A nanobody against Caulobacter vibrioides AhpD

The starting design is a nanobody that lays its three CDR loops across helices and adjoining loops of the alkyl hydroperoxide reductase AhpD from Caulobacter vibrioides.

Target sequence: MSIEALRARLPDYAHDLGTNLALLVDDPALDPEARWGCFVASACAVGEPQTLRAIDAAATAAGLTAEANRAARKAAAMMAMTNVYFRAVHLMEGAAYQALPCRLRLNRLAHAGARGVTYDLSCVAVSAINGCGACLDSHEADLRGRGVEPTQIQAALRIAAVVSAVARTLAAEAALHPQNLEI

Starting nanobody: DVQLVESGGGLVQPGGSLRLSCAASGFTFSISLMGWFRQAPGKEREFIGAILGLTLNTYYADSEQGRFTISRDNSKNTLYLQMNSLRPEDTAVYYCAKRRKGSYDFPNPNSYDYWGQGTLVTVSS

Predicted starting complex, target first:
């Protein structure tokens, strides 16, 4: 329902994004909690309102619990900070910054309400959107060490890629056509 | 360029507590997977536990349940091992270790490519 309404808002030139979105909502590579967690976290990371509202509604209709929803939103919030910082440290040629203490509060990243594999997959999705290779490697190591398969991690990356593209397309269209024609 | 230096070892009575430190440099400490191991005389290195990447989740060996706590202080690039209710069987050299990129078997010492020199803990009855 909400996903179909979101698809209908995509311009004709973005047809493949709509097709991919439809395929991913039912992709069994991730269980429903992990799958919808990645959708919600990805939508939060980009922050386009139409995409976020539609995905939140679809996740709720699919049975994503309030706790799992909050964990996905936590992943997006916490990775928004860490993805910027650690990407910068790894992009700079100067080695001094890796030797310096981070001095950011990171003590409770995996706190109550955020659990295991589902939370870490959402962190992968957000880290892909924000482009932090070091963060991706850290989360991938955690997931693999706990027995998560590469195909499951790849599924989180597909969700991140498609949600990011959909959200950015709708943001651009809204900016170019401020008198929204309701569909 | 990676350097790990353990400290805080010493002689302690049974039932006592110690906090070990591992000072880290030469890598991005706060996103690195770190492990604690120990080696008693004549034995293989024994996994105590690990602190996982950015999630800060901890994983402990089944044999160490409830007495040892792993933590980190990113403001000081320091890894900690809090040891409580110490027993003579805990007498060992304690090592911190940094995960080898691409290794996923955390209890296996071969998953780690940099090690500290170790700090001796003696629990005397």
């Amino acid at each position: 329902m909400s996903i179909e309404a979101l698809r209908a808002r995509l311009p004709d030139y973005a047809h493949d994004l709509g097709t991919n979105l439809a395929l991913l909502v039912d992709d069994p590579a991730l269980d429903p909690e992990a799958r919808w967690g990645c959708f919600v976290a990805s939508a939060c990371a980009v922050g386009e309102p139409q995409t976020l509202r539609a995905i939140d509604a679809a996740a709720t209709a699919a049975g994503l619990t309030a706790e799992a929803n909050r964990a996905a939103r936590k992943a997006a919030a916490m990775m928004a900070m860490t993805n910027v910082y650690f990407r910068a440290v790894h992009l700079m040629e100067g080695a001094a910054y890796q030797a310096l203490p981070c001095r950011l509060r990171l003590n409770r990243l995996a706190h109550a309400g955020a659990r295991g594999v589902t939370y870490d997959l959402s962190c992968v999705a957000v880290s892909a959107i924000n482009g932090c290779g070091a963060c991706l490697d850290s989360h991938e190591a955690d997931l693999r060490g706990r027995g998560v398969e590469p195909t499951q991690i790849q599924a989180a990356l597909r969700i991140a890629a498609v949600v990011s593209a959909v959200a950015r397309t709708l943001a651009a269209e809204a900016a170019l056509h401020p008198q929204n024609l309701e569909i | 360029d990676v350097q790990l230096v353990e400290s805080g070892g010493g002689l302690v009575q049974p039932g006592g507590s110690l906090r070990l430190s591992c000072a880290a440099s030469g890598f991005t400490f706060s996103i690195s997977l770190m492990g604690w191991f120990r080696q008693a005389p004549g034995k293989e290195r024994e996994f105590i536990g690990a602190i996982l990447g950015l999630t800060l989740n901890t994983y402990y060996a089944d044999s160490e349940q409830g007495r040892f706590t792993i933590s980190r202080d990113n403001s000081k690039n320091t890894l900690y091992l809090q040891m409580n209710s110490l027993r003579p069987e805990d007498t060992a050299v304690y090592y911190c270790a940094k995960r080898r990129k691409g290794s996923y078997d955390f209890p296996n010492p071969n998953s780690y490519d940099y090690w500290g020199q170790g700090t001796l803990v003696t629990v005397s009855s």

Numbering runs sequentially along each chain. In CDR1, Thr28, Ser30 and Ile31 gather around target Phe86. CDR2 sets Leu54 among target Met79, Phe86, Leu109, Cys135 and His139, while CDR3 covers target Glu140, Ala141, Arg144 and Gly145. All structures and binding effects here are computed and would need testing by experiment. Each nanobody mutant is built on and compared with the best design so far, the template.

The first mutant, p.Leu54Ile, alters that central leucine, which also makes a backbone hydrogen bond to target Ser138. It is predicted to impair binding. Ile54 touches target Met78, Cys135 and His139 but gives up the leucine's other partners, and neighboring Thr55 loses its hydrogen bonds. Branching nearer the backbone probably fits this site poorly.

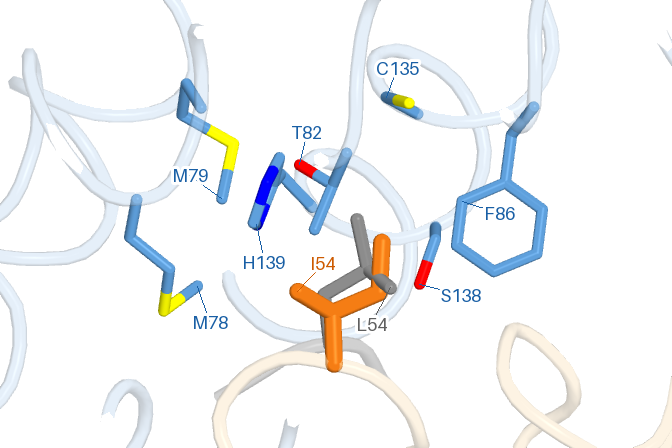
Position 54 in p.Leu54Ile, old side chain gray and new orange, with target residues including Phe86, Cys135 and His139 in blue. Throughout, dashed lines are the polar contacts of just the one model drawn; the discussion ignores those that don't recur across predictions.

In p.Ser30His + p.Asn57Val, the old serine rests on target Phe86, and the asparagine only grazes target Ala110, Asp120 and Arg146. The modelled interaction gets weaker. His30 adds target Cys102 and Leu106, and Val57 meets target Arg108, but CDR2 loses hydrogen bonds to target Ser138, Ala110 and Asp142, which may outweigh the added packing.

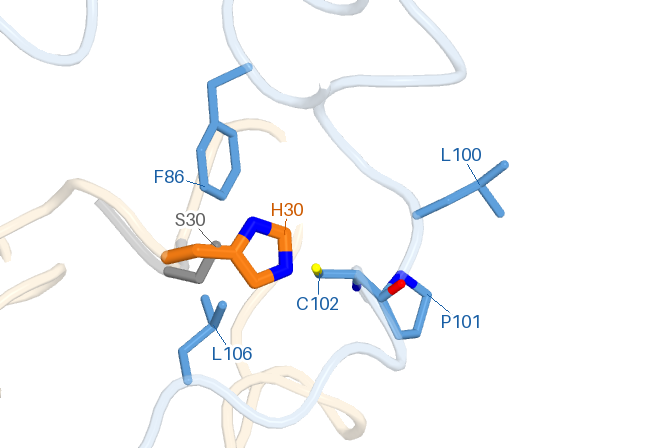
p.Ser30His beside target Phe86, Cys102 and Leu106.

The CDR1 mutant p.Phe27His + p.Thr28Gln + p.Ile31Val replaces residues that respectively brush target Gln98, contact target Phe86 and His90, and contact target Phe86, Ala134 and Ser138. It is predicted to be tolerated, without gain, so the template stays. Gln28 shifts to target Val89 and Gln98, while Val31 keeps target Phe86 and Ser138, apparently an even trade.

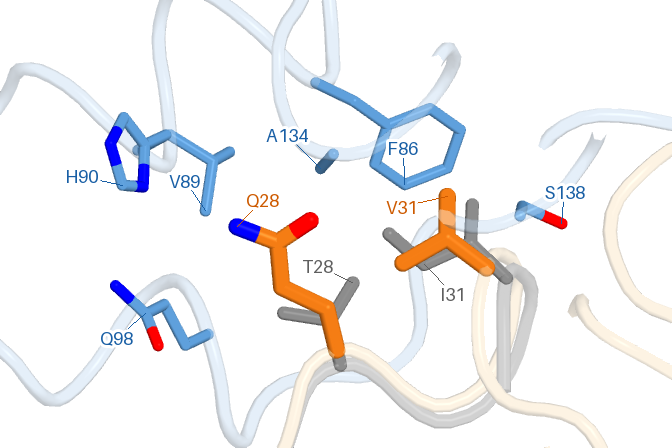
p.Thr28Gln + p.Ile31Val with target Phe86, Val89, Gln98 and Ser138.

With p.Ile31His + p.Arg99Ile + p.Phe106Thr, the same isoleucine changes along with CDR3 residues lying against target Ala141 and Gly145. The predicted loss is large. The nanobody can no longer be placed reliably, so contacts cannot tell us which substitution is responsible.

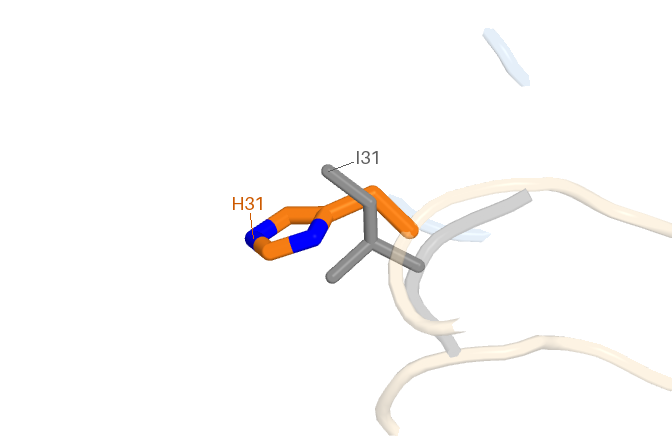
p.Ile31His, with the old binder laid onto the new pose and no target residue near enough to draw.

Next, p.Leu54His + p.Asn57Trp changes the enclosed CDR2 leucine and the loosely engaged asparagine. This is predicted to destabilize the complex greatly. No dependable binding geometry emerges; a polar ring in mostly nonpolar surroundings and the bulk of tryptophan are both plausible causes.

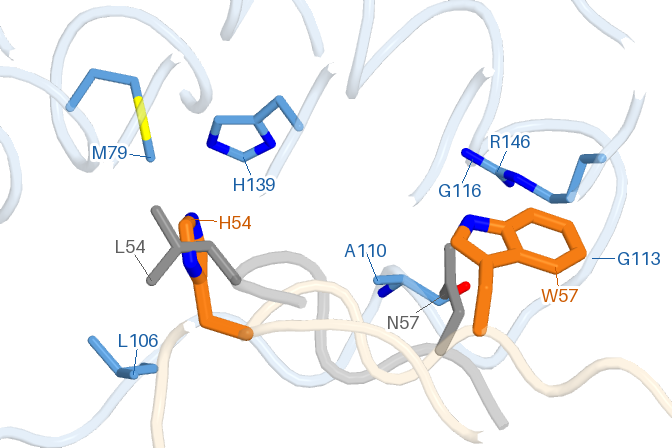
p.Leu54His + p.Asn57Trp with target Met79, Ala110, His139 and Arg146.

The substitution p.Leu52Asn replaces a CDR2 leucine that leans on target Asp142. It is predicted to improve binding greatly, and the mutant becomes the template. Asn52 hydrogen-bonds to target Asp142 and to both the side chain and backbone of target Ser138. Nanobody Thr55 and Asn57 also close in on that aspartate, although CDR2 gives up some earlier backbone bonds. An amide probably suits this spot because it offers the carboxylate and hydroxyl polar partners that leucine cannot.

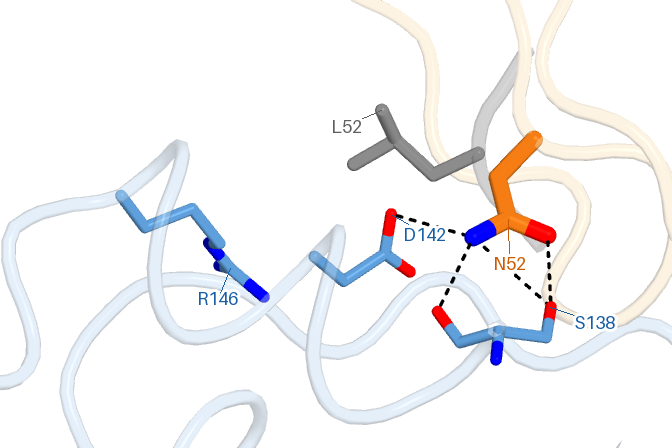
p.Leu52Asn with target Ser138, Asp142 and Arg146.

In p.Met34Leu + p.Lys101Arg, the methionine has no lasting target contact, whereas the CDR3 lysine forms a salt bridge with target Asp137. The modelled interaction probably gets weaker, and the template is kept. Arg101 retains the charge but not the bridge, which could explain a loss.

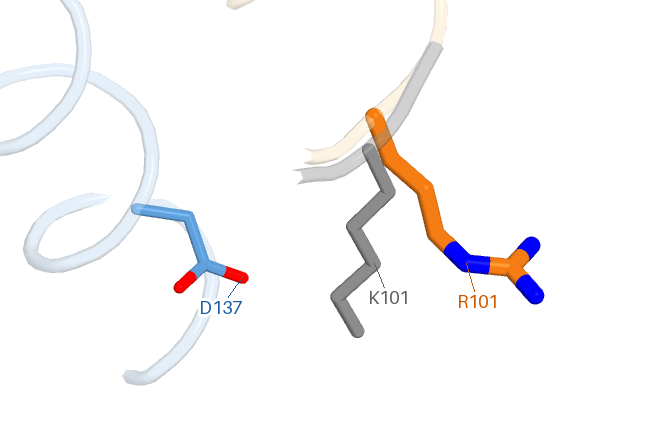
p.Lys101Arg near target Asp137.

The mutant p.Ser30Gly + p.Met34Leu + p.Gly53Leu changes the serine on target Phe86 and two residues without persistent target contacts. A slight predicted gain makes it the template. Gly30 now only skims target Phe86, and neither leucine engages AhpD, so the contacts do not explain the improvement.

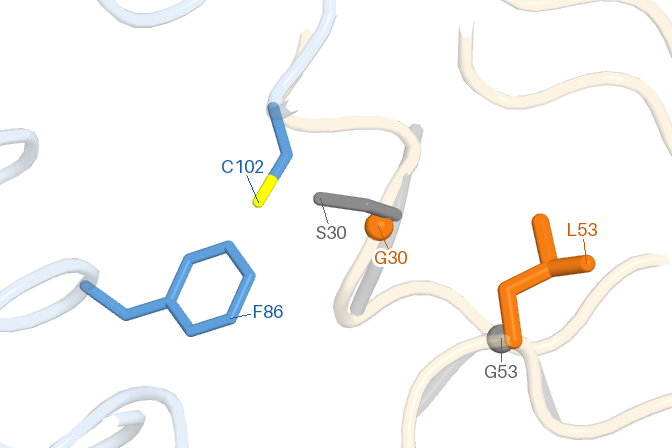
p.Ser30Gly + p.Gly53Leu with target Phe86 and Cys102.

Both residues replaced in p.Thr55Arg + p.Asn57Tyr sit against target Asp142 and hydrogen-bond to it. The pair is predicted to be damaging. Both new side chains turn to target His111, and Arg55 forms a salt bridge with target Asp120 while approaching target Arg146. Abandoning Asp142 and bringing like charges together probably cost more than the bridge returns.

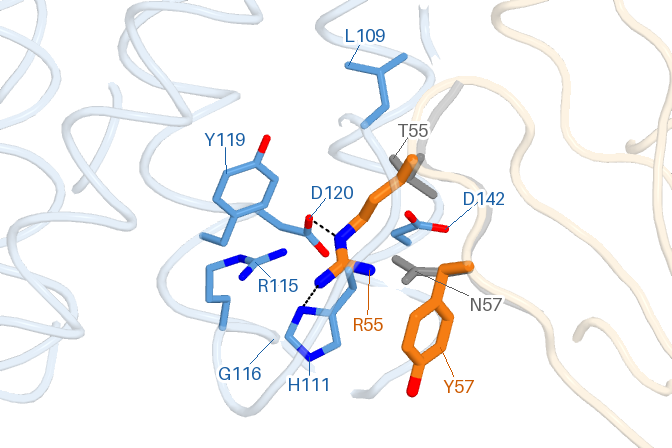
p.Thr55Arg + p.Asn57Tyr with target His111, Asp120 and Asp142.

In p.Leu56Thr + p.Tyr104Gln, the leucine touches target Asn107, while the tyrosine spans target Glu140, Ala141 and Arg144 and hydrogen-bonds to the glutamate. The modelled interaction gets much weaker. Thr56 engages target Arg108, Gln104 keeps only target Arg144, and nanobody Phe106 leaves target Gly145. Losing the broad aromatic face is a likely cause, though it is not tested alone.

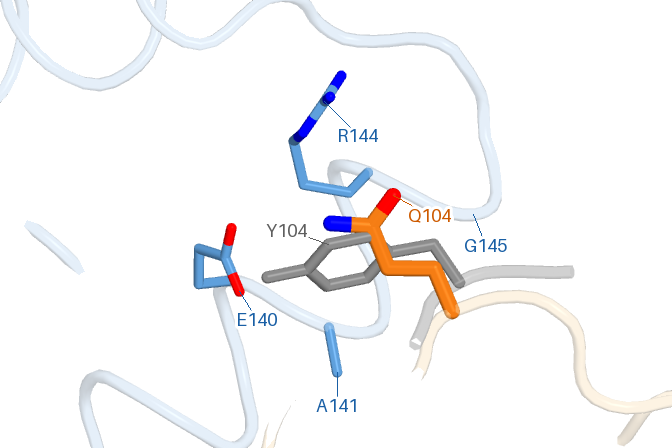
p.Tyr104Gln with target Glu140, Ala141, Arg144 and Gly145.

The pair p.Gly30Met + p.Thr55Tyr replaces the glycine near target Phe86 and the threonine bonded to target Asp142. It is predicted to destabilize the complex. Met30 reaches target Phe86 and Leu106, and Tyr55 reaches target Tyr119, Cys123 and His139. However, Asn52 loses its bonds to the side chains of target Ser138 and Asp142, suggesting that the added bulk disturbs the polar network.

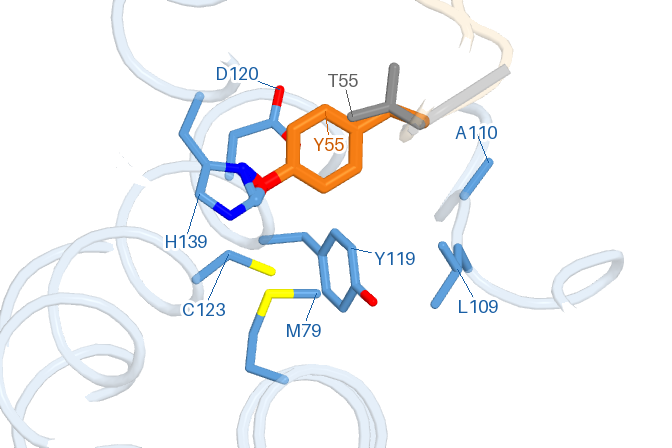
p.Thr55Tyr with target Tyr119, Cys123 and His139.

For p.Leu56Phe + p.Asp105Asn, the leucine lies on target Asn107 and the aspartate has no regular target partner. Predicted binding is essentially unchanged, and the template stays. Phe56 spreads over target Leu106, Asn107 and Arg108, perhaps offset by contacts lost elsewhere with target Ala134 and Ala99.

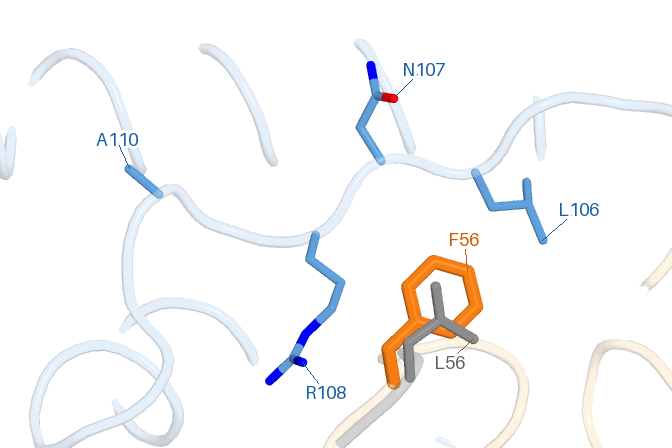
p.Leu56Phe with target Leu106, Asn107 and Arg108.

In p.Thr55Ser + p.Asn110Ser, the threonine bonded to target Asp142 changes together with a CDR3 residue lacking steady target contact. This is predicted to be advantageous, and both substitutions enter the template. Ser55 keeps the hydrogen bond, Leu54 gains target Cys135, and framework Asn74 gains target Cys102. Dropping a methyl while keeping the hydroxyl may let CDR2 settle better, although an indirect effect of Ser110 cannot be excluded.

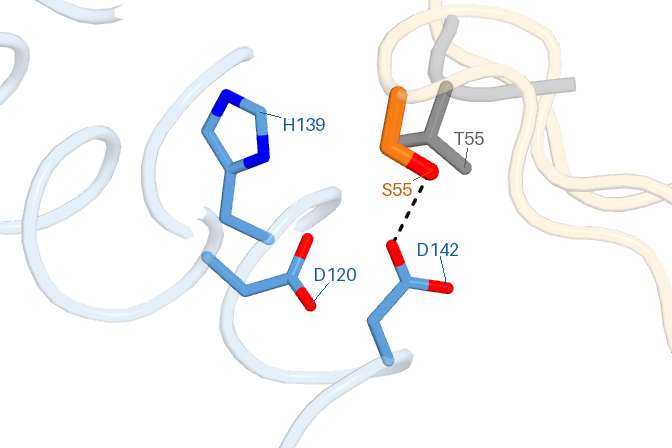
p.Thr55Ser with target Asp120, His139 and Asp142.

The substitution p.Asn57Lys replaces an amide that now hydrogen-bonds to target Asp120 and Asp142. The result is a predicted loss. Lys57 forms a salt bridge with target Asp120 and bonds to the backbone of target Gly116, but leaves Asp142 and lies near target Arg146. A short neutral donor seems better suited to this patch of mixed charge.

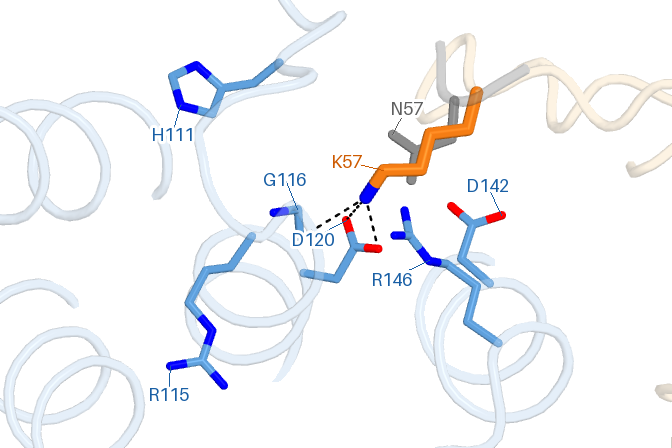
p.Asn57Lys with target Gly116, Asp120, Asp142 and Arg146.

In p.Gly30Asp + p.Ile31Met + p.Phe106Met, the glycine skims target Phe86, the isoleucine contacts target Phe86, Ala134 and Ser138, and the phenylalanine covers target Gly145. The combination is predicted to impair binding severely. Asp30 lies against nonpolar target Phe86 and Leu106, Met31 adds target Cys135 but loses the backbone bond to Ser138, and Met106 hardly reaches AhpD. A poorly solvated charge and lost aromatic packing could both contribute.

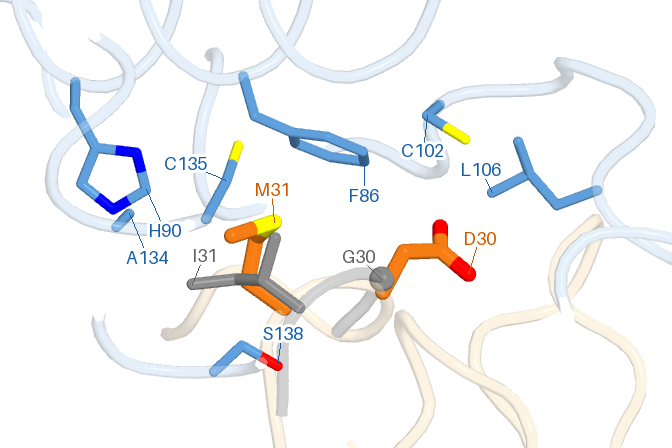
p.Gly30Asp + p.Ile31Met with target Phe86, Leu106, Ala134 and Cys135.

The substitution p.Leu33Asn changes a CDR1 residue in marginal contact with target Asp142. It is predicted to be neutral and is not carried forward. Asn33 remains peripheral. Asn52 loses its bond to target Asp142, but new contacts from nanobody Thr28 and Leu54 may compensate, so that bond alone does not appear indispensable.

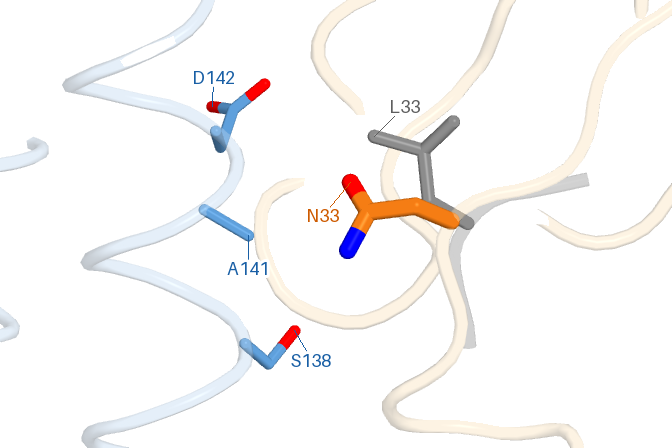
p.Leu33Asn with target Ser138, Ala141 and Asp142.

The best design overall is p.Ser30Gly + p.Met34Leu + p.Leu52Asn + p.Gly53Leu + p.Thr55Ser + p.Asn110Ser. Its interface is confidently modelled, and it is predicted to bind far better than the starting nanobody.

Final sequence: DVQLVESGGGLVQPGGSLRLSCAASGFTFGISLLGWFRQAPGKEREFIGAINLLSLNTYYADSEQGRFTISRDNSKNTLYLQMNSLRPEDTAVYYCAKRRKGSYDFPNPSSYDYWGQGTLVTVSS

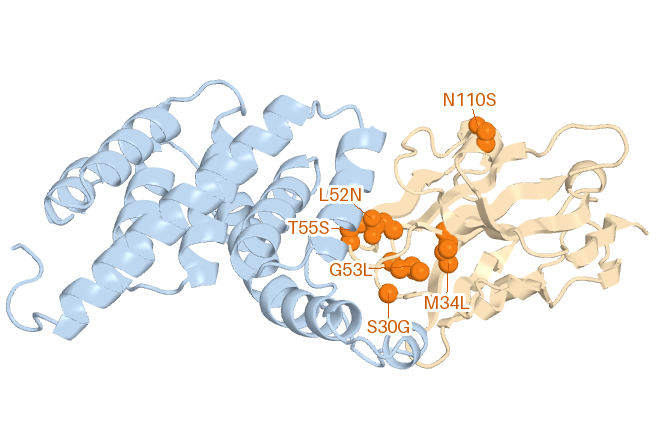
The whole final complex, with AhpD pale blue, the nanobody pale orange and side chains that differ from the start as orange spheres.

Against this target, the predictions chiefly favor compact, neutral hydrogen-bonding side chains around AhpD Ser138 and Asp142. Nanobody Asn52 has the clearest support, joined by Asn57 and a small hydroxyl at position 55, with Tyr59 also bonding to the aspartate. Beside this polar cluster, they favor aliphatic packing around target Phe86: leucine at nanobody position 54, where even isoleucine falls short, and isoleucine or perhaps valine at 31. Keeping the CDR3 aromatics Tyr104 and Phe106 along the target helix from Glu140 to Gly145 also looks favorable, as does a small residue at nanobody position 30, although this evidence comes from combined substitutions.

The predictions disfavor bulky or positively charged residues at nanobody positions 55 and 57, while leaving some latitude at 27, 28, 33 and 56. Extra contacts are not expected to help when they come at the expense of the polar network around target Asp142.